Student: The target is a MoaF-like domain-containing protein from Pseudomonadota.

Target sequence: MTAIAFPAIGHVFRADYGERVYRVAFDADGKTLRWAPFPAEDFDAAATTETYRSLPIRPGVFMVTWKEADGTTVTHVEDFEHDTVHASITLPDHTFLNLTGSWTRVD

Starting minibinder sequence: QNYEQMSERQKIFYEFSQQFARLRRRARSRRMGGGGRRRAERLLRRLKYLMRLFLRAPKQQMPAYMQQANGVIAQLN

Structure prediction before any mutation:
Amino acid sequence: MTAIAFPAIGHVFRADYGERVYRVAFDADGKTLRWAPFPAEDFDAAATTETYRSLPIRPGVFMVTWKEADGTTVTHVEDFEHDTVHASITLPDHTFLNLTGSWTRVD
Amino acid sequence: QNYEQMSERQKIFYEFSQQFARLRRRARSRRMGGGGRRRAERLLRRLKYLMRLFLRAPKQQMPAYMQQANGVIAQLN
């Protein structure tokens, strides 16, 4: 595991897809993240914890994946060089979302 | 980002998040009995889940999730 190679560890990012905006906090353990809609009245109350995997694709670009408790699957391509994120999300009812937005550190 | 600059989806979510936070604080108050707290926490978990579904829902499904969330809020009041 190359935890120090994944630049988001220990930091907080904003995924801004326009009408959907999220705060994603990567825990220092390199294994869990917490996410919530942005803005929220109380991030800690609104946040959900996920266990994720990261895979370096090339310098500055990572594929980050996780599965949520309801069966939702999320694949991010996080581009730290160009500050972009692409998300493919499949919901439990098979609704398939493909989102592209900005990916900026906010802490 | 102030409220006026939010998208409609963000505005609706923000308003639900305020109600969620308020109801969560009430459910955890010292005056809540054990059975009442257990029921409230179950309803709060459902509300949180509906809010997540709302955020990801296609536009056409948003009203249905809002209706369900409001129903849960009514049960918590």
């Amino acid at each position: 595991m190359t935890a120090i190679a994944f630049p988001a560890i220990g930091h907080v990012f904003r995924a801004d897809y326009g009408e959907r905006v999220y705060r994603v906090a990567f825990d220092a353990d390199g294994k869990t993240l917490r996410w919530a809609p942005f803005p929220a009245e109380d991030f800690d109350a609104a946040a959900t914890t996920e266990t994720y995997r990261s895979l370096p694709i090339r310098p500055g670009v990572f594929m980050v994946t996780w599965k949520e408790a309801d069966g939702t699957t999320v694949t991010h391509v996080e581009d730290f060089e160009h500050d972009t994120v692409h998300a493919s999300i499949t919901l439990p009812d098979h609704t398939f979302l493909n989102l592209t937005g900005s990916w900026t550190r906010v802490d | 980002q102030n409220y006026e600059q939010m998208s409609e989806r963000q505005k609706i979510f923000y308003e639900f998040s305020q109600q969620f936070a308020r109801l969560r604080r009430r459910a955890r108050s010292r005056r809540m009995g054990g059975g009442g707290r257990r029921r409230a926490e179950r309803l709060l978990r459902r509300l949180k889940y509906l809010m997540r579904l709302f955020l990801r829902a296609p536009k056409q499904q948003m009203p249905a999730y809002m209706q369900q969330a409001n129903g849960v809020i009514a049960q918590l009041n």

All structures and outcomes here are computed predictions, with no binding measurements behind them.

What happens in the first trial, with S7K and Q10D in the binder?

Tutor: Predicted affinity decreases sharply. In the starting design, loop residue Ser7 hydrogen-bonds to the backbone of target Glu19, while Gln10 in helix 1 bonds to the backbone of target Phe38. The variant cannot be placed reliably, so its contacts are unknown. Losing those bonds may matter, but neither change is tested alone. The starting design remains the baseline.

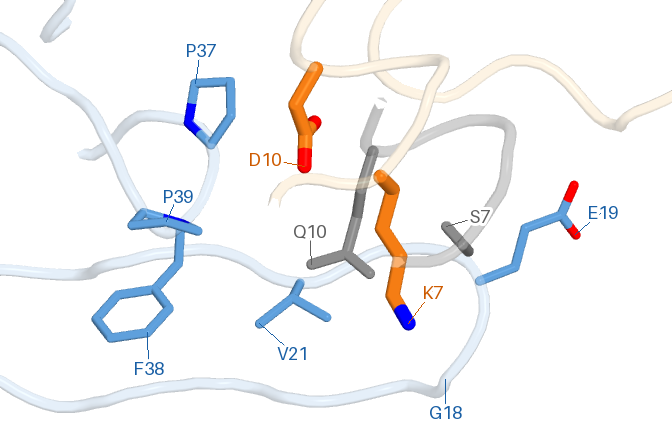
S7K and Q10D near target Glu19, Val21 and Phe38, with old side chains in gray, new ones in orange and target residues in blue. In every panel, a dashed line is a polar contact in that particular model; a bond that most other predictions lack is treated as absent in the text.

Student: What about R52Y and R56V, both in helix 2?

Tutor: The pair is predicted to be strongly deleterious. Both binder arginines lie against target Trp35; Arg52 also hydrogen-bonds to target Thr48, and Arg56 forms a salt bridge with target Glu68. A rigid ring and a short branched side chain may fail to reproduce their reach, though no dependable pose emerges to show it.

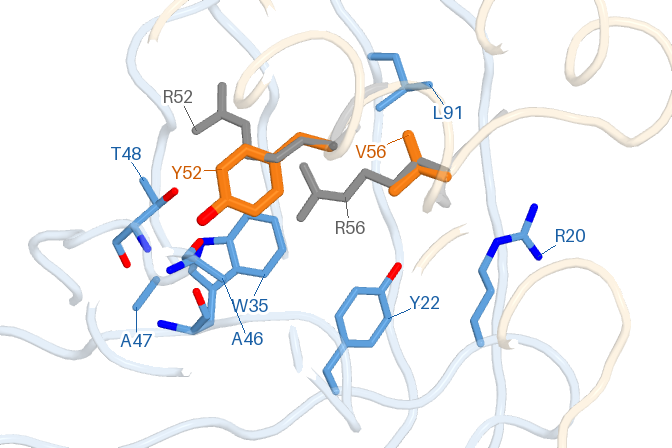
R52Y and R56V, overlaid on the baseline pose, near target Trp35, Thr48 and Leu91.

Student: And Q10K with R56G?

Tutor: This variant is predicted to bind far more weakly, and its placement is again uncertain. Glycine removes the side chain that meets target Trp35, Leu91 and Leu97, and may loosen helix 2. Lysine replaces the amide bonded to the backbone of target Phe38. Either change could be responsible.

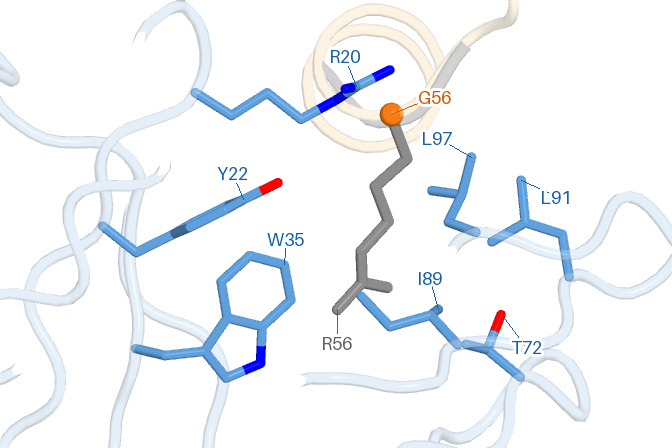
R56G, superimposed on the baseline pose, beside target Trp35, Leu91 and Leu97.

Student: How does L55K in helix 2 fare on its own?

Tutor: Predicted affinity increases greatly, and this becomes the baseline. Binder Leu55 rests against target Tyr22 and Pro37. Lys55 instead runs along target Trp35, Ala36 and Pro37, and hydrogen-bonds to Thr48 and the backbones of Trp35 and Ala46. Its own backbone bond shifts from target Arg20 to Tyr22. Lysine plausibly suits this spot because its carbon chain covers nonpolar surface while its tip reaches oxygen atoms.

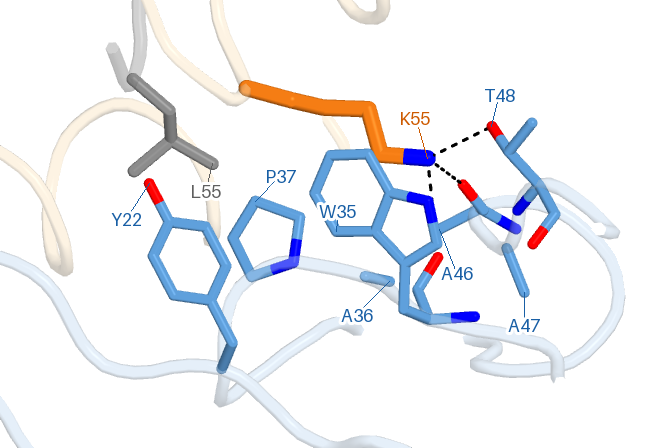
L55K among target Tyr22, Trp35, Pro37, Ala46 and Thr48.

Student: With Lys55 carried forward, what do F13Y and Q18K in helix 1 do?

Tutor: The modelled interaction gets weaker. Binder Tyr13 keeps the phenylalanine's contacts with target Pro37 and Ala40 but loses Ala46. Binder Lys18 touches target Glu41, as the glutamine does, without forming a salt bridge. Opposite charges placed close together need not pair, and it is unclear which change carries the cost.

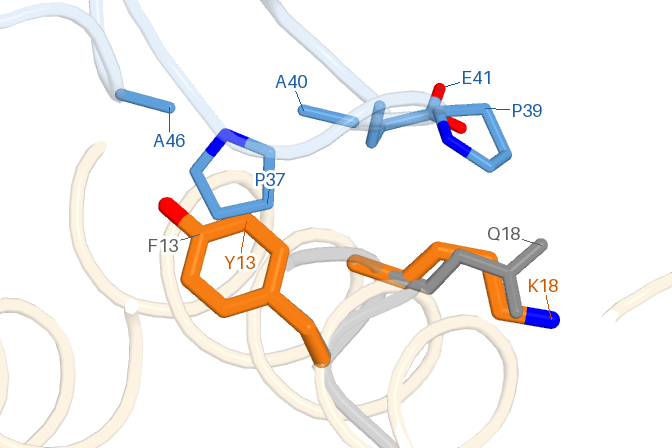
F13Y and Q18K near target Pro37, Ala40, Glu41 and Ala46.

Student: What comes of M6K together with R56W?

Tutor: A large decrease in predicted affinity. Binder Lys6 stays against target Pro39, like the methionine. Trp56 spreads over more of the target's hydrophobic surface, including Tyr22, Val74 and Leu99, and trades the Glu68 salt bridge for a hydrogen bond. Binder Lys55 loses its bond to target Ala46. The contacts do not readily explain so large a drop, but they warn against judging a design by how much it touches.

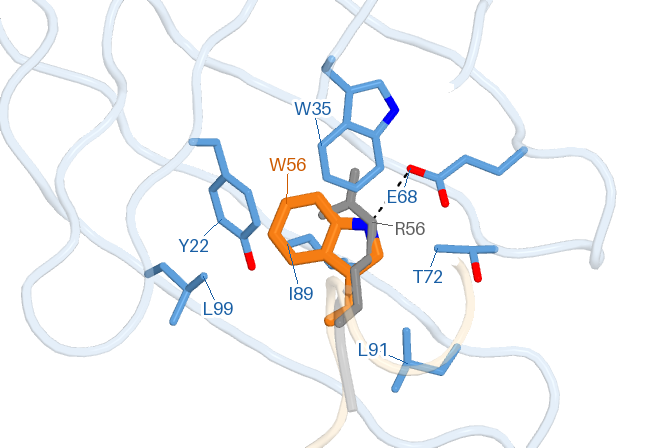
R56W among target Tyr22, Trp35, Glu68, Leu91 and Leu99.

Student: How about Q1R and R9K?

Tutor: The modelled interaction gets much weaker. Binder Gln1 only grazes target Phe38 and Pro39, and Arg1 finds no lasting partner. In helix 1, Arg9 forms a salt bridge with target Glu19 and lies against target Arg20. Lys9 loses both yet stays near the positive charge of Arg20. Uncompensated repulsion is a plausible cause, although Q1R may contribute.

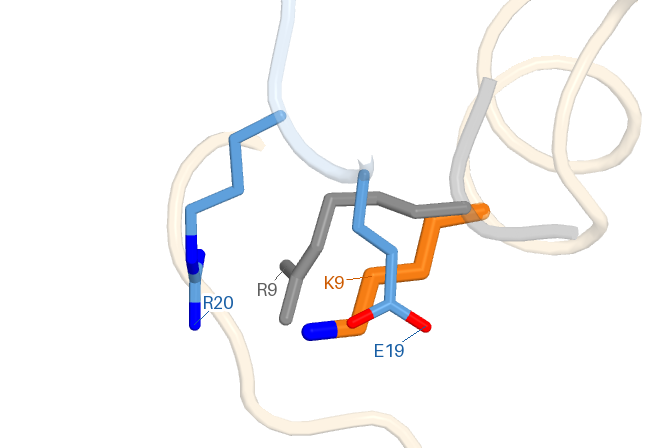
R9K beside target Glu19 and Arg20.

Student: What if R9Y is combined with K55I?

Tutor: That is predicted to be neutral, so the baseline stays. Binder Tyr9 lies against target Glu19 and Arg20, giving up the salt bridge but also removing the like-charge pairing. Ile55 loses the lysine's side-chain hydrogen bonds, keeps contact with target Pro37, and bonds through its backbone to target Arg20 and Tyr22. The changes may each be harmless, or they may offset each other.

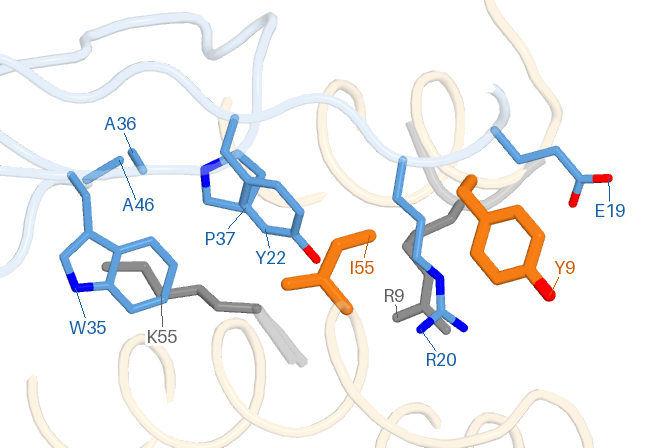
R9Y and K55I near target Glu19, Arg20, Tyr22 and Pro37.

Student: And F13Y with K55V?

Tutor: This design is predicted to bind more tightly, and both changes enter the baseline. Binder Tyr13 keeps target Pro37 and Ala40 and exchanges Ala46 for Pro39. Val55 gives up the lysine's side-chain bonds and nestles against target Arg20, Tyr22 and Pro37. Along helix 1, Tyr14 gains a hydrogen bond to target Glu41, and Ala21 now touches that residue too. The helix may sit better against this target loop, but neither change can take the credit alone.

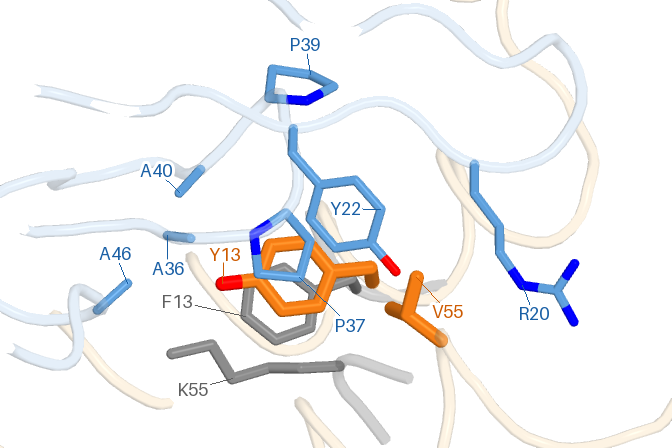
F13Y and K55V with target Arg20, Tyr22, Pro37, Pro39 and Ala40.

Student: On that baseline, what do R46E and R52K do?

Tutor: Predicted affinity is about the same. Binder position 46 has no stable contact with either side chain. Lys52 preserves the arginine's contact with target Trp35 and adds salt bridges to target Glu68 and Asp70. These bring no evident net gain, perhaps because pairing charges means stripping away some of their water.

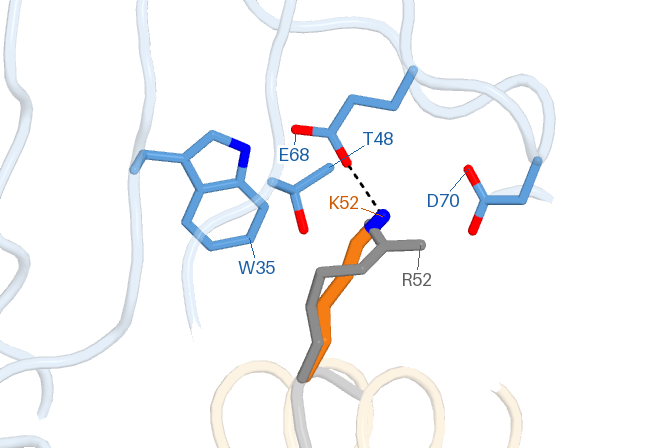
R52K near target Trp35, Glu68 and Asp70.

Student: What is the result of S17L and A21R in helix 1?

Tutor: They are predicted to be highly deleterious. Binder Ser17 touches target Ala40 and hydrogen-bonds to the backbone of Glu41, whereas Leu17 merely leans on Glu41. Arg21 gains salt bridges to target Glu41 and Asp42, but binder Tyr13 and Tyr14 lose target Ala40, and Gln10 loses its bond to target Phe38. The larger side chains may push the helix out of its close fit with the loop.

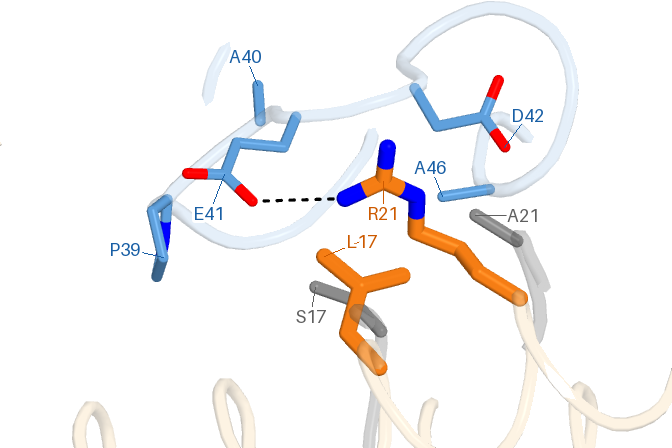
S17L and A21R alongside target Ala40, Glu41 and Asp42.

Student: What does R56Q do alone?

Tutor: It leaves the modelled interaction essentially unchanged. Binder Gln56 retains the backbone bond to target Arg20 and the contact with Leu91, while losing Trp35, Leu97 and the Glu68 salt bridge. Because the change is isolated, it suggests that those arginine contacts are dispensable in this baseline.

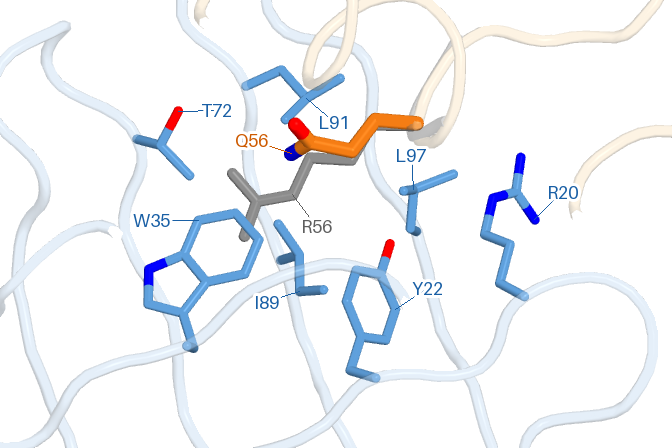
R56Q near target Arg20, Trp35, Leu91 and Leu97.

Student: How do K48L and V55Y compare with the baseline?

Tutor: The variant is predicted to bind about as tightly. In helix 2, Leu48 still touches target Ala46 but cannot make the lysine's bonds to the Ala45 and Ala47 backbones. Tyr55 keeps the valine's partners and adds a hydrogen bond to the backbone of target Val21, while binder Tyr13 loses target Pro39. Position 55 apparently has room for a ring.

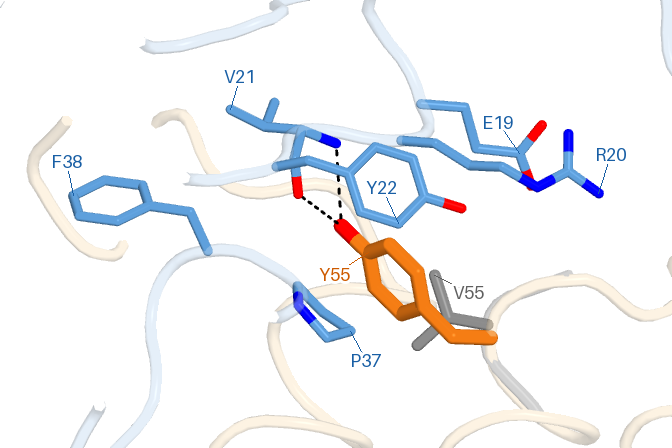
V55Y among target Arg20, Val21, Tyr22 and Pro37.

Student: What about Y49R with R56E?

Tutor: Together they are predicted to be neutral. Binder Tyr49 in helix 2 hydrogen-bonds to target Asp70, which Arg49 hardly reaches. Glu56 loses the salt bridge to target Glu68 but, like glutamine, holds on to target Arg20 and Leu91. Tolerance of this reversal suggests that position 56 need not be positive.

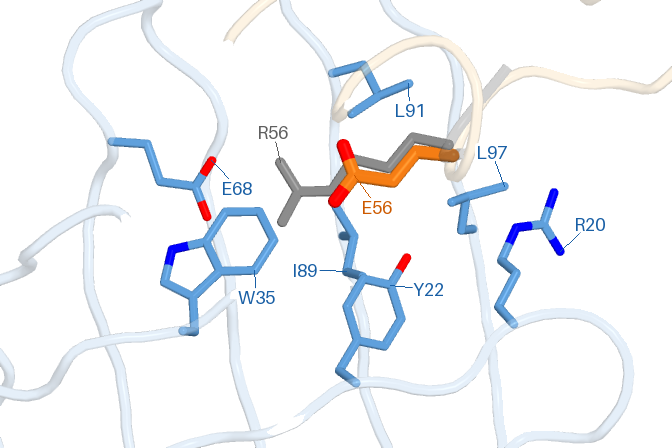
R56E near target Arg20, Glu68 and Leu91.

Student: And K48L by itself?

Tutor: There is no appreciable shift in predicted affinity. Binder Leu48 again stays against target Ala46 and gives up the hydrogen bonds to Ala45 and Ala47. Those bonds seem to add little, possibly because water can satisfy the same backbone groups.

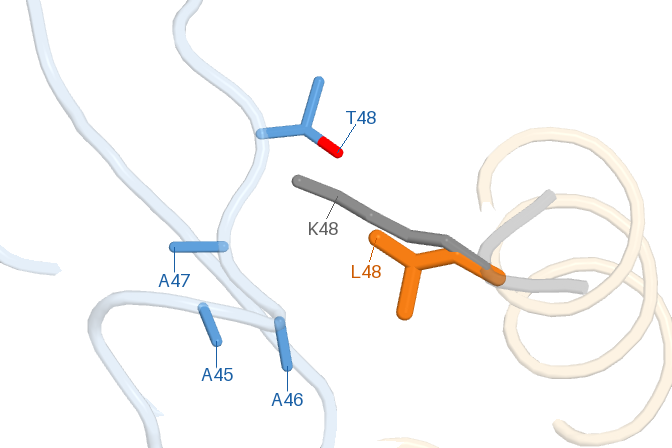
K48L beside target Ala45, Ala46 and Ala47.

Student: What happens with Y14I and R56I?

Tutor: Predicted affinity decreases steeply. Binder Ile14 keeps target Pro39 but loses the tyrosine's contact with Ala40 and its hydrogen bond to Glu41. Ile56 retains target Trp35 and Leu91 while losing Leu97 and Glu68. Since R56Q sheds those same contacts at no predicted cost, Y14I is the likelier cause, though a branched side chain at 56 could also hurt.

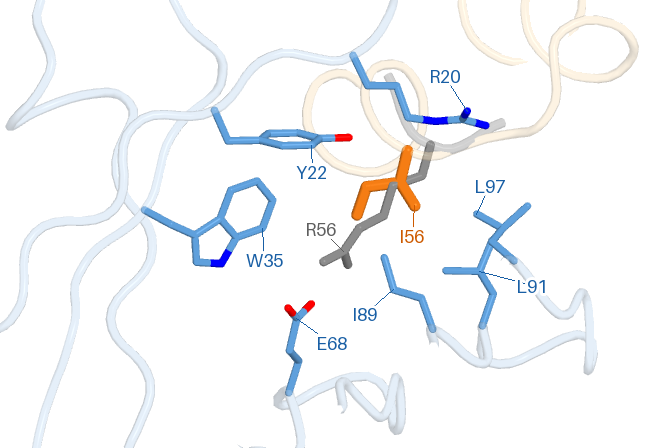
R56I among target Trp35, Glu68, Leu91 and Leu97.

Student: Which design ranks best overall?

Tutor: The one carrying F13Y and L55V relative to the start. It is predicted to bind far more tightly than the starting design, with a confidently modelled interface.

Its sequence: QNYEQMSERQKIYYEFSQQFARLRRRARSRRMGGGGRRRAERLLRRLKYLMRLFVRAPKQQMPAYMQQANGVIAQLN

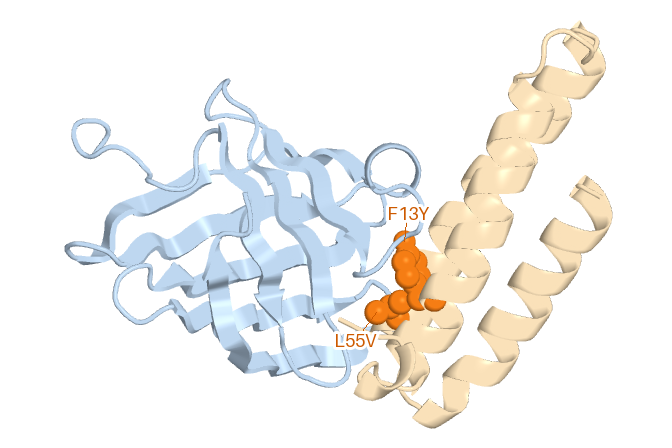
The whole final complex, with the target in pale blue, the binder in pale orange and the changed side chains, Tyr13 and Val55, as orange spheres.

Student: What does this target want from a binder?

Tutor: The predictions favor a first helix fitted closely to the target's Pro37 to Glu41 stretch: Gln10 and a small Ser17 for backbone hydrogen bonds, aromatic rings at 13 and 14, and a small residue at 21. Nearby, they favor keeping binder Ser7 against target Glu19, and a side chain at 9 that lies against target Arg20. These preferences are inferred from paired changes.

On helix 2, the backbone at 55 to 57 bonds to target Arg20, and every side chain tried at 55 touches target Pro37. Lysine is strongly favored over leucine there, and valine combined with Tyr13 ranks higher still. Binder positions 48, 49 and 52 accept some substitution, and 56 accepts the flexible, polar arginine, glutamine or glutamate.

The predictions argue against adding bulk at 17 and 21 together, and against replacing Gln10 or Tyr14. Lysine at 6 or 9, and glycine, valine, isoleucine or tryptophan at 56, also deserve caution, though each appears only alongside another change. Overall, they favor preserving the fit along the target's loops over adding salt bridges or hydrophobic bulk.